Target, UPF0102 protein SAMN04487830_10365 from Eubacteriales: MNSRKQGNDFEKLAANFLKTQGMTILKLNFYCKMGEVDIIAKDEEYLVFVEVKYRKSSAKGSGFEAVNFNKMRKISRVADYYMFSHHYSGDTNVRFDVVVIEEGHLKHLKNAFEYIPVC

Starting minibinder, 66 residues: SDKVISDEPLVVIFRKEGLYRARIVPAGELLDKNEIRRAGGEVLLIIEVPDRADAERVAKGVVAMN

In silico complex, binder last:
Amino acid sequence: MNSRKQGNDFEKLAANFLKTQGMTILKLNFYCKMGEVDIIAKDEEYLVFVEVKYRKSSAKGSGFEAVNFNKMRKISRVADYYMFSHHYSGDTNVRFDVVVIEEGHLKHLKNAFEYIPVC
Amino acid sequence: SDKVISDEPLVVIFRKEGLYRARIVPAGELLDKNEIRRAGGEVLLIIEVPDRADAERVAKGVVAMN
């Protein structure tokens, strides 16, 4: 009935899972003028931007859950904004992860895509 | 599928009576989602983890969400 509320539940469950794996959750549903990212977290020396992607079982044969290029670019701009506004240095190690939930199965894909620079 | 077997331990996260709950299914053992549903649970998530200790950490984290 309410897809936004259901998506929020999965983002909370994903964040909780990451926490049980030793990550520190810094922000949930971070929103700024450049876009949004589902989770911002810290994993040892890495500042991690995490996109949660979920899929129903209606897609046949599709095992690939790649975040598209436009989304990667937007998340990179959100990372720029977050790091600037929270005074992170240019030496900060940054990583972009994806949590995929497909048919209720969760997989955490570390370093799922690279930062996309402004060109 | 309603029946799952994995080479790794599973943590099954479900909602029952308004609470988040977790069940650990050892590697190689059958998870039957319908057993949970018949008991009044709503299956939300299934997570494969490397070992039992990790499964227990995840399960504790789920209980802590309540």
């Amino acid at each position: 009935m309410n897809s936004r509320k259901q998506g929020n539940d999965f983002e909370k469950l994903a964040a909780n899972f990451l926490k049980t794996q030793g990550m520190t959750i810094l922000k949930l549903n971070f929103y700024c003028k450049m876009g949004e990212v589902d989770i911002i977290a810290k994993d040892e020396e890495y500042l991690v931007f995490v996109e949660v992607k979920y899929r129903k079982s209606s897609a046949k044969g599709s095992g690939f859950e790649a975040v598209n290029f436009n989304k990667m670019r937007k998340i990179s701009r959100v990372a720029d904004y977050y790091m600037f506004s929270h005074h992170y240095s240019g030496d900060t190690n940054v990583r972009f992860d994806v949590v995929v939930i497909e048919e209720g199965h969760l997989k955490h894909l570390k370093n799922a895509f690279e930062y996309i620079p402004v060109c | 599928s309603d029946k799952v077997i994995s080479d790794e331990p599973l943590v099954v996260i479900f909602r029952k009576e308004g609470l988040y709950r977790a069940r650990i299914v050892p590697a190689g053992e059958l998870l039957d989602k319908n057993e949970i549903r018949r008991a009044g649970g709503e299956v939300l998530l299934i997570i494969e983890v490397p070992d039992r200790a990790d499964a227990e950490r995840v399960a504790k984290g789920v209980v802590a969400m309540n």

The target site comprised a helical face (F10, K12, L13, N16, F17, T20, Q21), strand residues I101, H105 and L106, and loop residues E103 and G104. The binder's third strand paired with the target backbone at G104 and L106, while its second helix lay against the helical face. Every structure and every verdict on binding came from computation rather than measurement. Each variant was compared with the incumbent, the best design up to that point.

## Variant 1: L45->F, V58->N

Binder L45, in the third strand, packed against target F10, L13, I101, G104 and L106, and V58, in the second helix, against target F17. Once both replacements were introduced, predicted binding became weaker. No reliable pose emerged. A bulkier ring or a polar amide could have disturbed these nonpolar contacts, but neither was isolated.

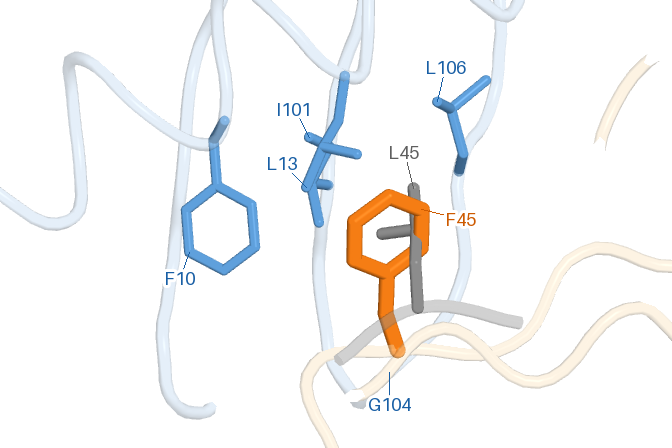
L45->F beside target F10, L13, I101, G104 and L106, with the old side chain gray, the new one orange and target residues blue. These views use one predicted model apiece and draw its polar contacts as dashes; the text goes by what most predictions agree on, which may be fewer bonds.

## Variant 2: V4->E

Binder loop residue V4 only grazed target H105. Edited by V4->E, the binder was predicted to bind far more strongly. E4 hydrogen-bonded to H105, while binder L45 lost contact with target G104. The carboxylate probably gave the imidazole a polar partner that valine could not. This variant became the incumbent.

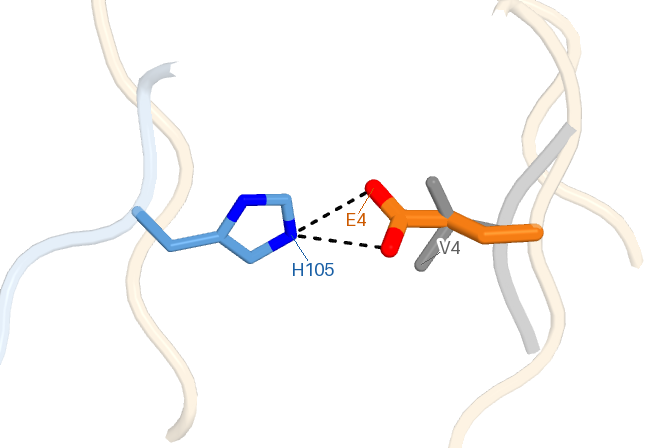
V4->E beside target H105.

## Variant 3: R57->Y

Binder R57, in the second helix, lay at the edge of target T20. Engineered into the incumbent, R57->Y greatly loosened predicted binding. Y57 was equally peripheral, and binder Y20 gained packing on target D9, but hydrogen bonds from binder D54 to target Q21 and from the binder G61 backbone to target N16 disappeared. The ring may have shifted the helix.

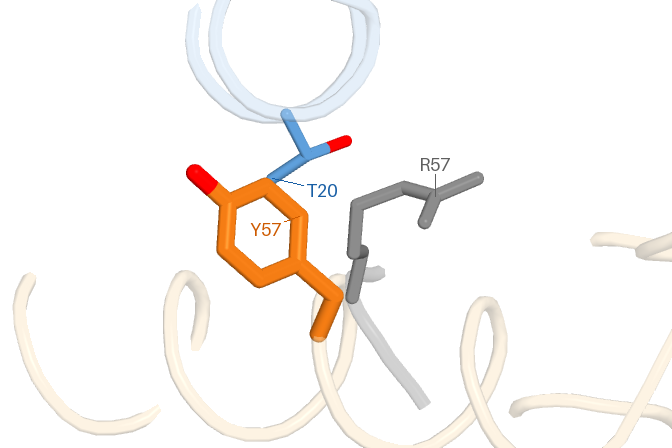
R57->Y beside target T20.

## Variant 4: E4->L

Binder E4 hydrogen-bonded to target H105. With E4->L introduced, the design became a much weaker binder in the model. L4 made no lasting contact, although binder L45 regained target G104. Leucine, like valine, cannot hydrogen-bond through its side chain, which supported a polar role for this position.

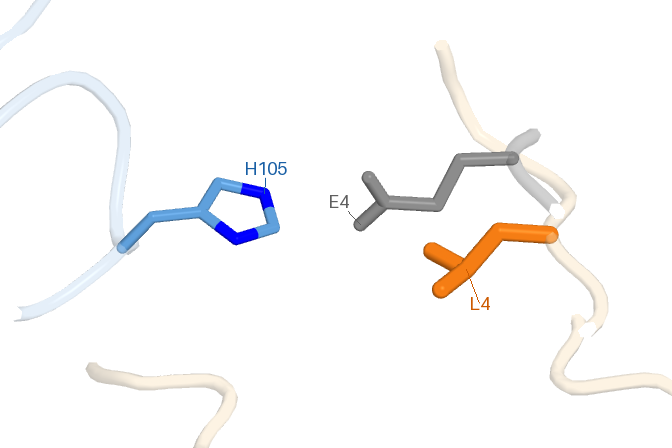
E4->L beside target H105.

## Variant 5: L44->R, L45->M

In the binder's third strand, L44 touched target L13, and L45 touched target L13, I101 and L106. The doubly edited binder was expected to bind far less strongly. M45 kept those partners and added target F10. R44 formed a salt bridge with target D9, but binder R15 lost its own, and binder I47 left target L106. The new bridge seemingly just displaced an old one, though neither replacement could be blamed alone.

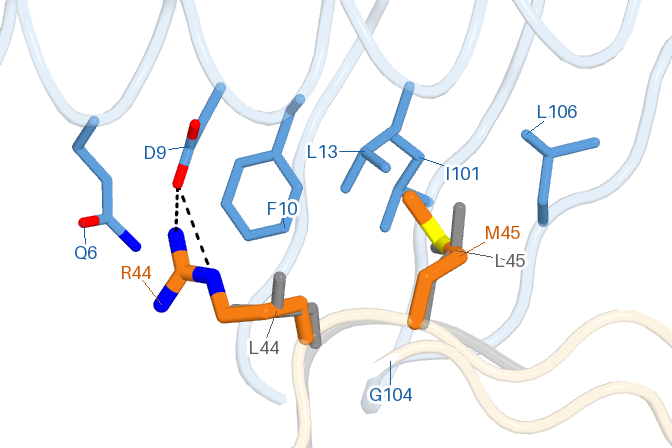
L45->M and L44->R beside target Q6, D9, F10, L13, I101, G104 and L106.

## Variant 6: L45->R

Binder L45 sat among target L13, I101 and L106. Placed in the incumbent, L45->R sharply loosened computed binding. The model found no dependable pose, plausibly because burying a charge among hydrocarbon side chains is costly.

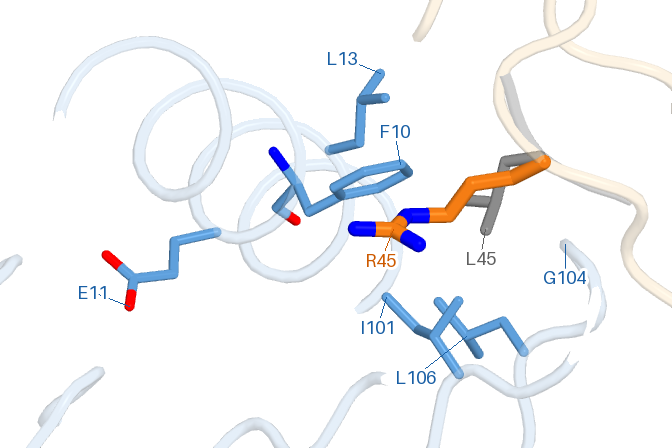
L45->R, laid onto the earlier design's pose, beside target F10, E11, L13, I101, G104 and L106.

## Variant 7: E4->G, L45->S

Binder E4 bonded to target H105, and L45 packed on target L13, I101 and L106. Once both were replaced, predicted binding became much weaker. The binder's placement was uncertain. Glycine removed the carboxylate and serine most of the nonpolar bulk, so either could have contributed.

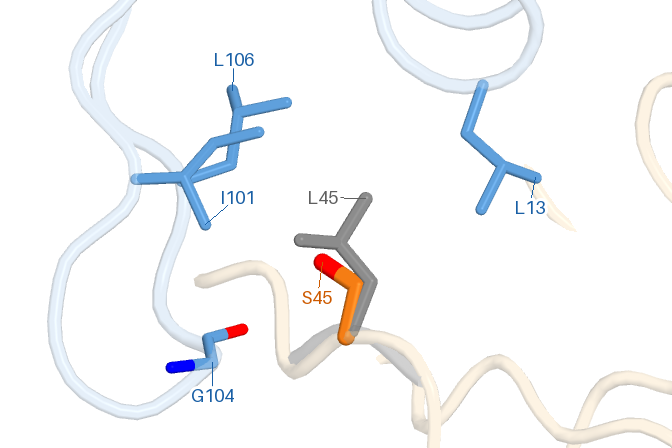
L45->S, laid onto the earlier design's pose, beside target L13, I101, G104 and L106.

## Variant 8: Y20->H

Binder Y20, in the second strand, hydrogen-bonded to target D9 and rested on target L13. Edited by Y20->H, the binder was predicted to bind much less strongly. H20 lost the bond and only brushed L13, and binder M65 lost target K12. The smaller ring probably lacked the reach to serve both of tyrosine's partners.

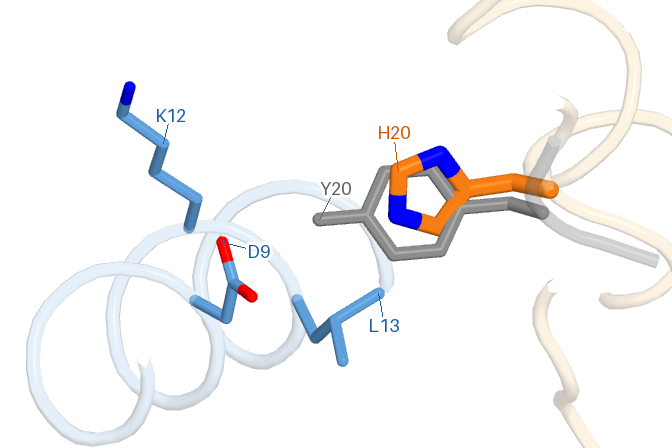
Y20->H beside target D9, K12 and L13.

## Variant 9: A27->P, G61->S

Binder loop residue A27 had no stable target contact, while G61, in the second helix, bonded to target N16 through its backbone. Engineered into the incumbent, the pair tightened predicted binding. P27 stayed clear of the target, and S61 hydrogen-bonded to N16. Binder Y20 gained packing on target D9 and binder V58 on target T20, while binder D54 lost its bond to target Q21. Serine may have suited the amide of N16, or proline may have stiffened the loop; their effects were not separated. Both were carried forward.

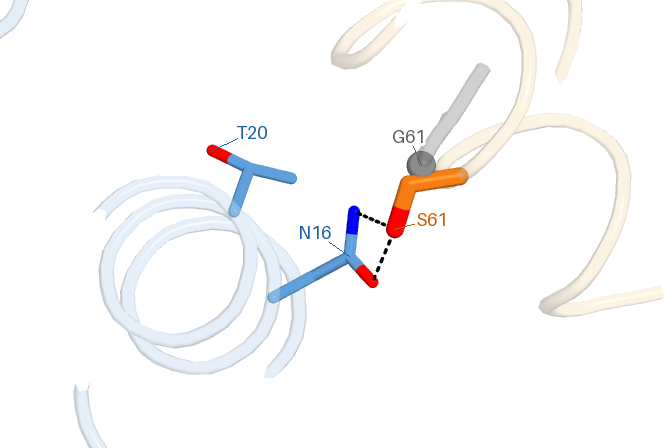
G61->S beside target N16 and T20.

## Variant 10: K33->R

Binder K33, in the first helix, skimmed target E103. Once K33->R was introduced, the design was neither a tighter nor a weaker binder by prediction. R33 hydrogen-bonded to the E103 backbone, but a bond at the rim may have been worth little more than one to water. K33 was retained.

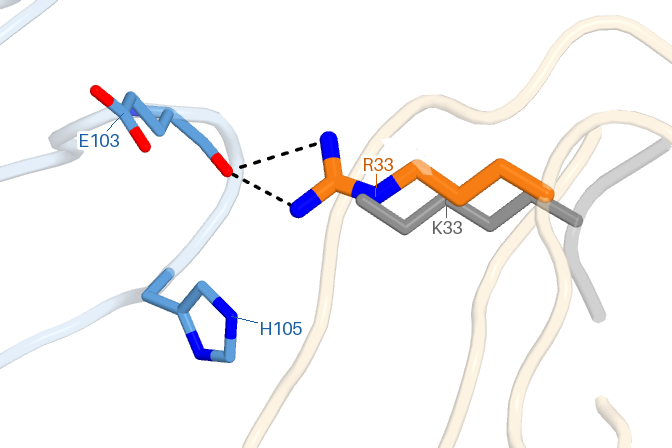
K33->R beside target E103 and H105.

## Variant 11: K33->Y, I46->F

Binder K33 lay marginally against target E103. Binder I46, in the third strand, paired with the backbone of target G104 and L106 and packed on target H105. With both edits, the binder was expected to bind far less strongly. Y33 had no persistent contact, while F46 kept the isoleucine's interactions and added packing on G104. These contacts did not explain the size of the loss.

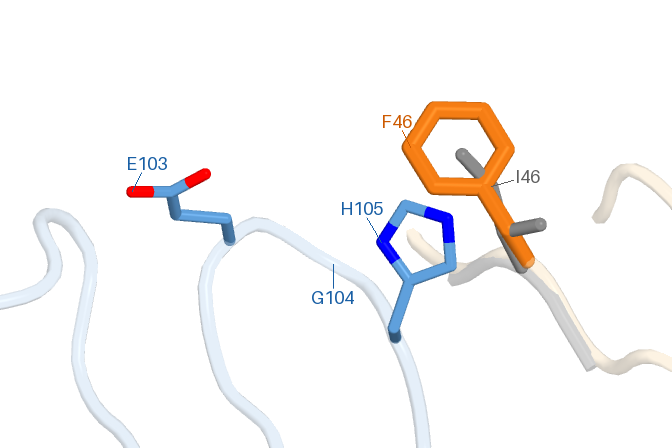
I46->F beside target E103, G104 and H105.

## Variant 12: V62->F

Binder V62, in the second helix, scarcely reached target N16. Built into the incumbent, V62->F tightened modelled binding. F62 packed on target L13, N16 and F17, although binder I13 lost target L13 and binder Y20 lost target D9. The ring likely filled space that valine had left open. This variant became the incumbent.

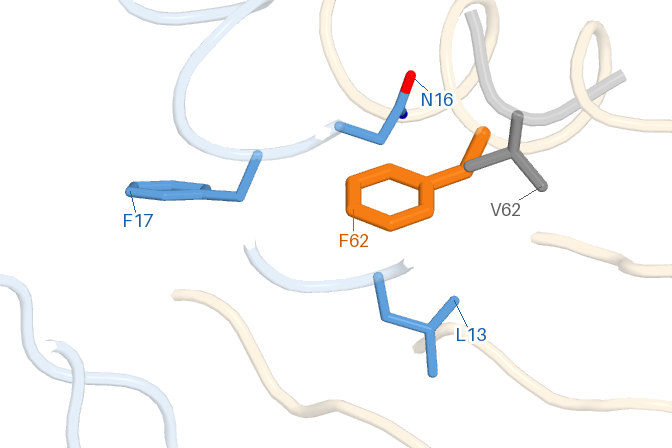
V62->F beside target L13, N16 and F17.

## Variant 13: F62->L

Binder F62 covered target L13, N16 and F17. Once F62->L was introduced, predicted binding became weaker. L62 kept L13 and N16 but missed F17, and binder S61 lost its bond to N16. Leucine, like valine, seemed too small to reach the target's aromatic ring.

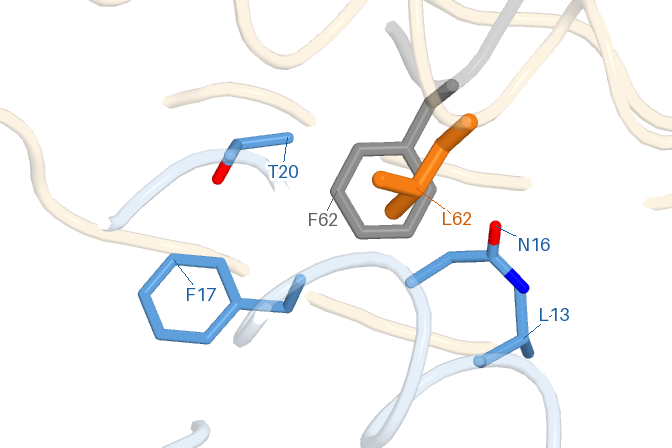
F62->L beside target L13, N16, F17 and T20.

## Variant 14: V58->H

Binder V58 packed on target T20. Edited by V58->H, the binder was predicted to bind less strongly. H58 kept that packing and hydrogen-bonded to target T20 and Q21, and bonds appeared from binder Y20 to target D9 and binder E42 to target Q6. However, binder I46 lost its backbone bond to target L106. Accommodating histidine may have strained the strand pairing, outweighing the additions.

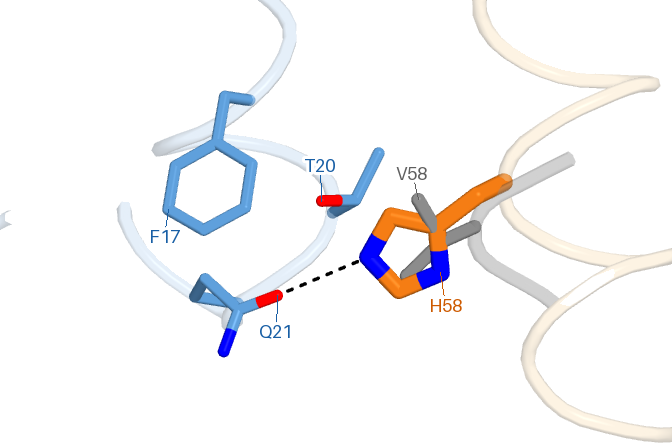
V58->H beside target F17, T20 and Q21.

## Variant 15: L45->Q

Binder L45 now contacted target F10, L13, I101 and L106. Engineered into the incumbent, L45->Q greatly loosened predicted binding. Q45 retained only L13, suggesting that even an uncharged amide was a poor match for this hydrophobic pocket.

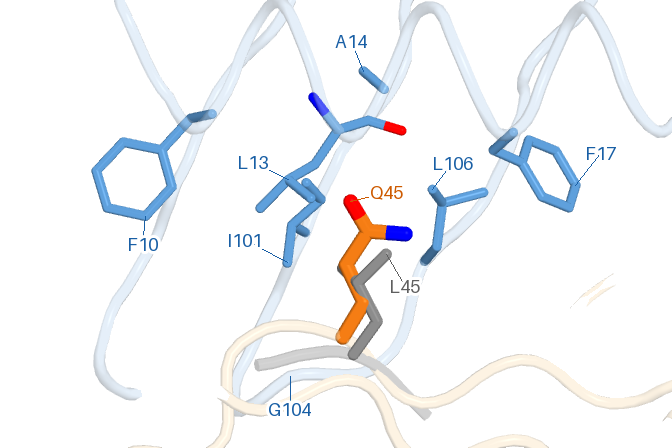
L45->Q beside target F10, L13, A14, F17, I101, G104 and L106.

## Variant 16: L45->N

Binder L45 occupied the same pocket of target F10, L13, I101 and L106. With L45->N introduced, the design became a much weaker binder in the model. No trustworthy pose was obtained. Asparagine resembles leucine in shape, so polarity was the likelier cause.

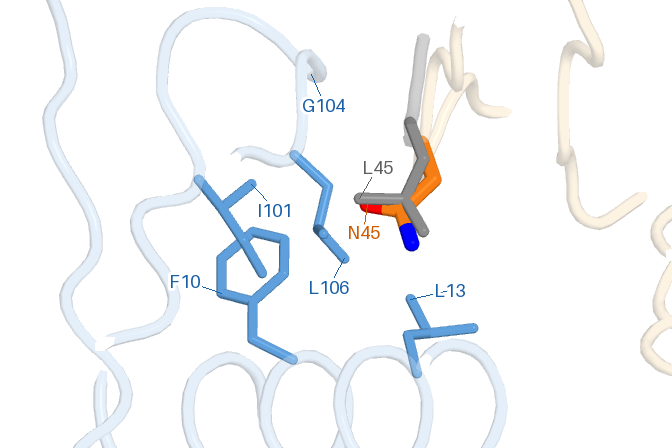
L45->N beside target F10, L13, I101, G104 and L106.

## Variant 17: V58->S, F62->L

Binder V58 rested on target T20, and F62 on target L13, N16 and F17. Carrying both replacements, the binder was expected to bind far less strongly. S58 made no steady contact, and L62 only grazed L13 and N16. Binder Y20 regained target D9, but binder L45 lost target F10, and hydrogen bonds from binder I46 and R57 to the backbone of target L106 and T20, respectively, vanished. The drop exceeded that of F62->L alone, suggesting that valine's packing also mattered.

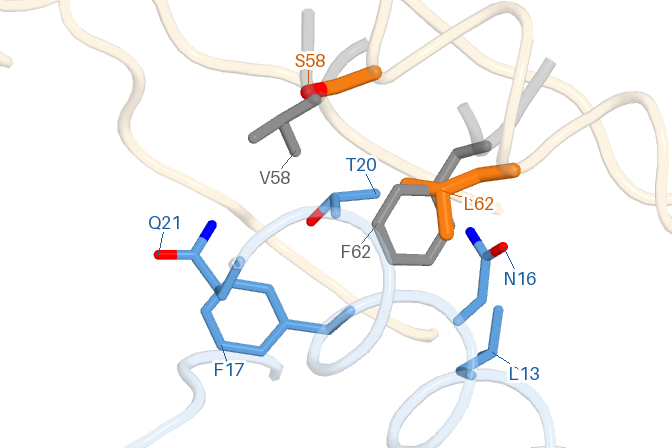
F62->L and V58->S beside target L13, N16, F17, T20 and Q21.

## Variant 18: L45->Y

Binder L45 packed on target F10, L13, I101 and L106. Placed in the incumbent, L45->Y sharply loosened computed binding. Y45 kept those partners and hydrogen-bonded to the F10 backbone, so the contacts alone did not explain the loss. Crowding or burial of the hydroxyl were possible causes.

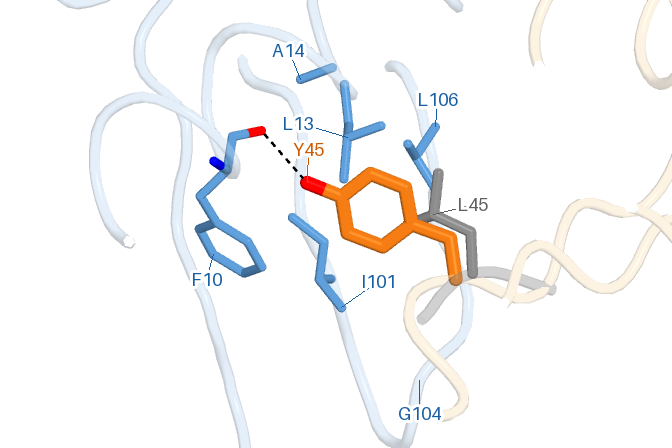
L45->Y beside target F10, L13, A14, I101, G104 and L106.

## The best design

Variant 12 was best overall, combining V4->E, A27->P, G61->S and V62->F. It had a confidently modelled interface and was predicted to bind far more strongly than the starting design.

Final sequence: SDKEISDEPLVVIFRKEGLYRARIVPPGELLDKNEIRRAGGEVLLIIEVPDRADAERVAKSFVAMN

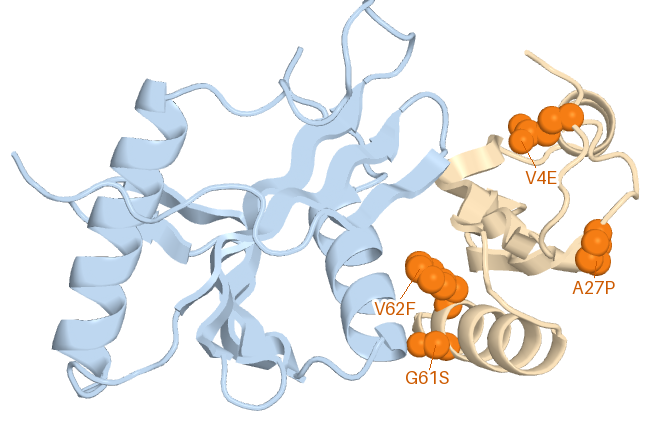
The whole final complex, with the target pale blue, the binder pale orange and side chains that differ from the start as orange spheres.

## What the target wanted

The predictions favored a binder strand paired through I46 with target G104 and L106, with L45 in the pocket of target F10, L13, I101 and L106. On either side, binder L44 and I47 covered target L13 and F17. Glutamate at binder position 4 was preferred for bonding to target H105, and tyrosine over histidine at binder position 20, beside target L13.

Along the binder's second helix, the predictions favored an aromatic F62 spanning target L13, N16 and F17, a compact nonpolar V58 against target T20, and R57 bonded to that residue's backbone. Binder M65 covered target K12, L13 and N16. Binder S61 bonded to target N16, though its benefit was seen only together with P27.

The predictions disfavored polar, charged or aromatic replacements at binder position 45, nonpolar ones at 4, tyrosine at 57, polar ones at 58 and smaller ones at 62. Extra hydrogen bonds were no guarantee of improvement, particularly when nonpolar packing or strand pairing was lost.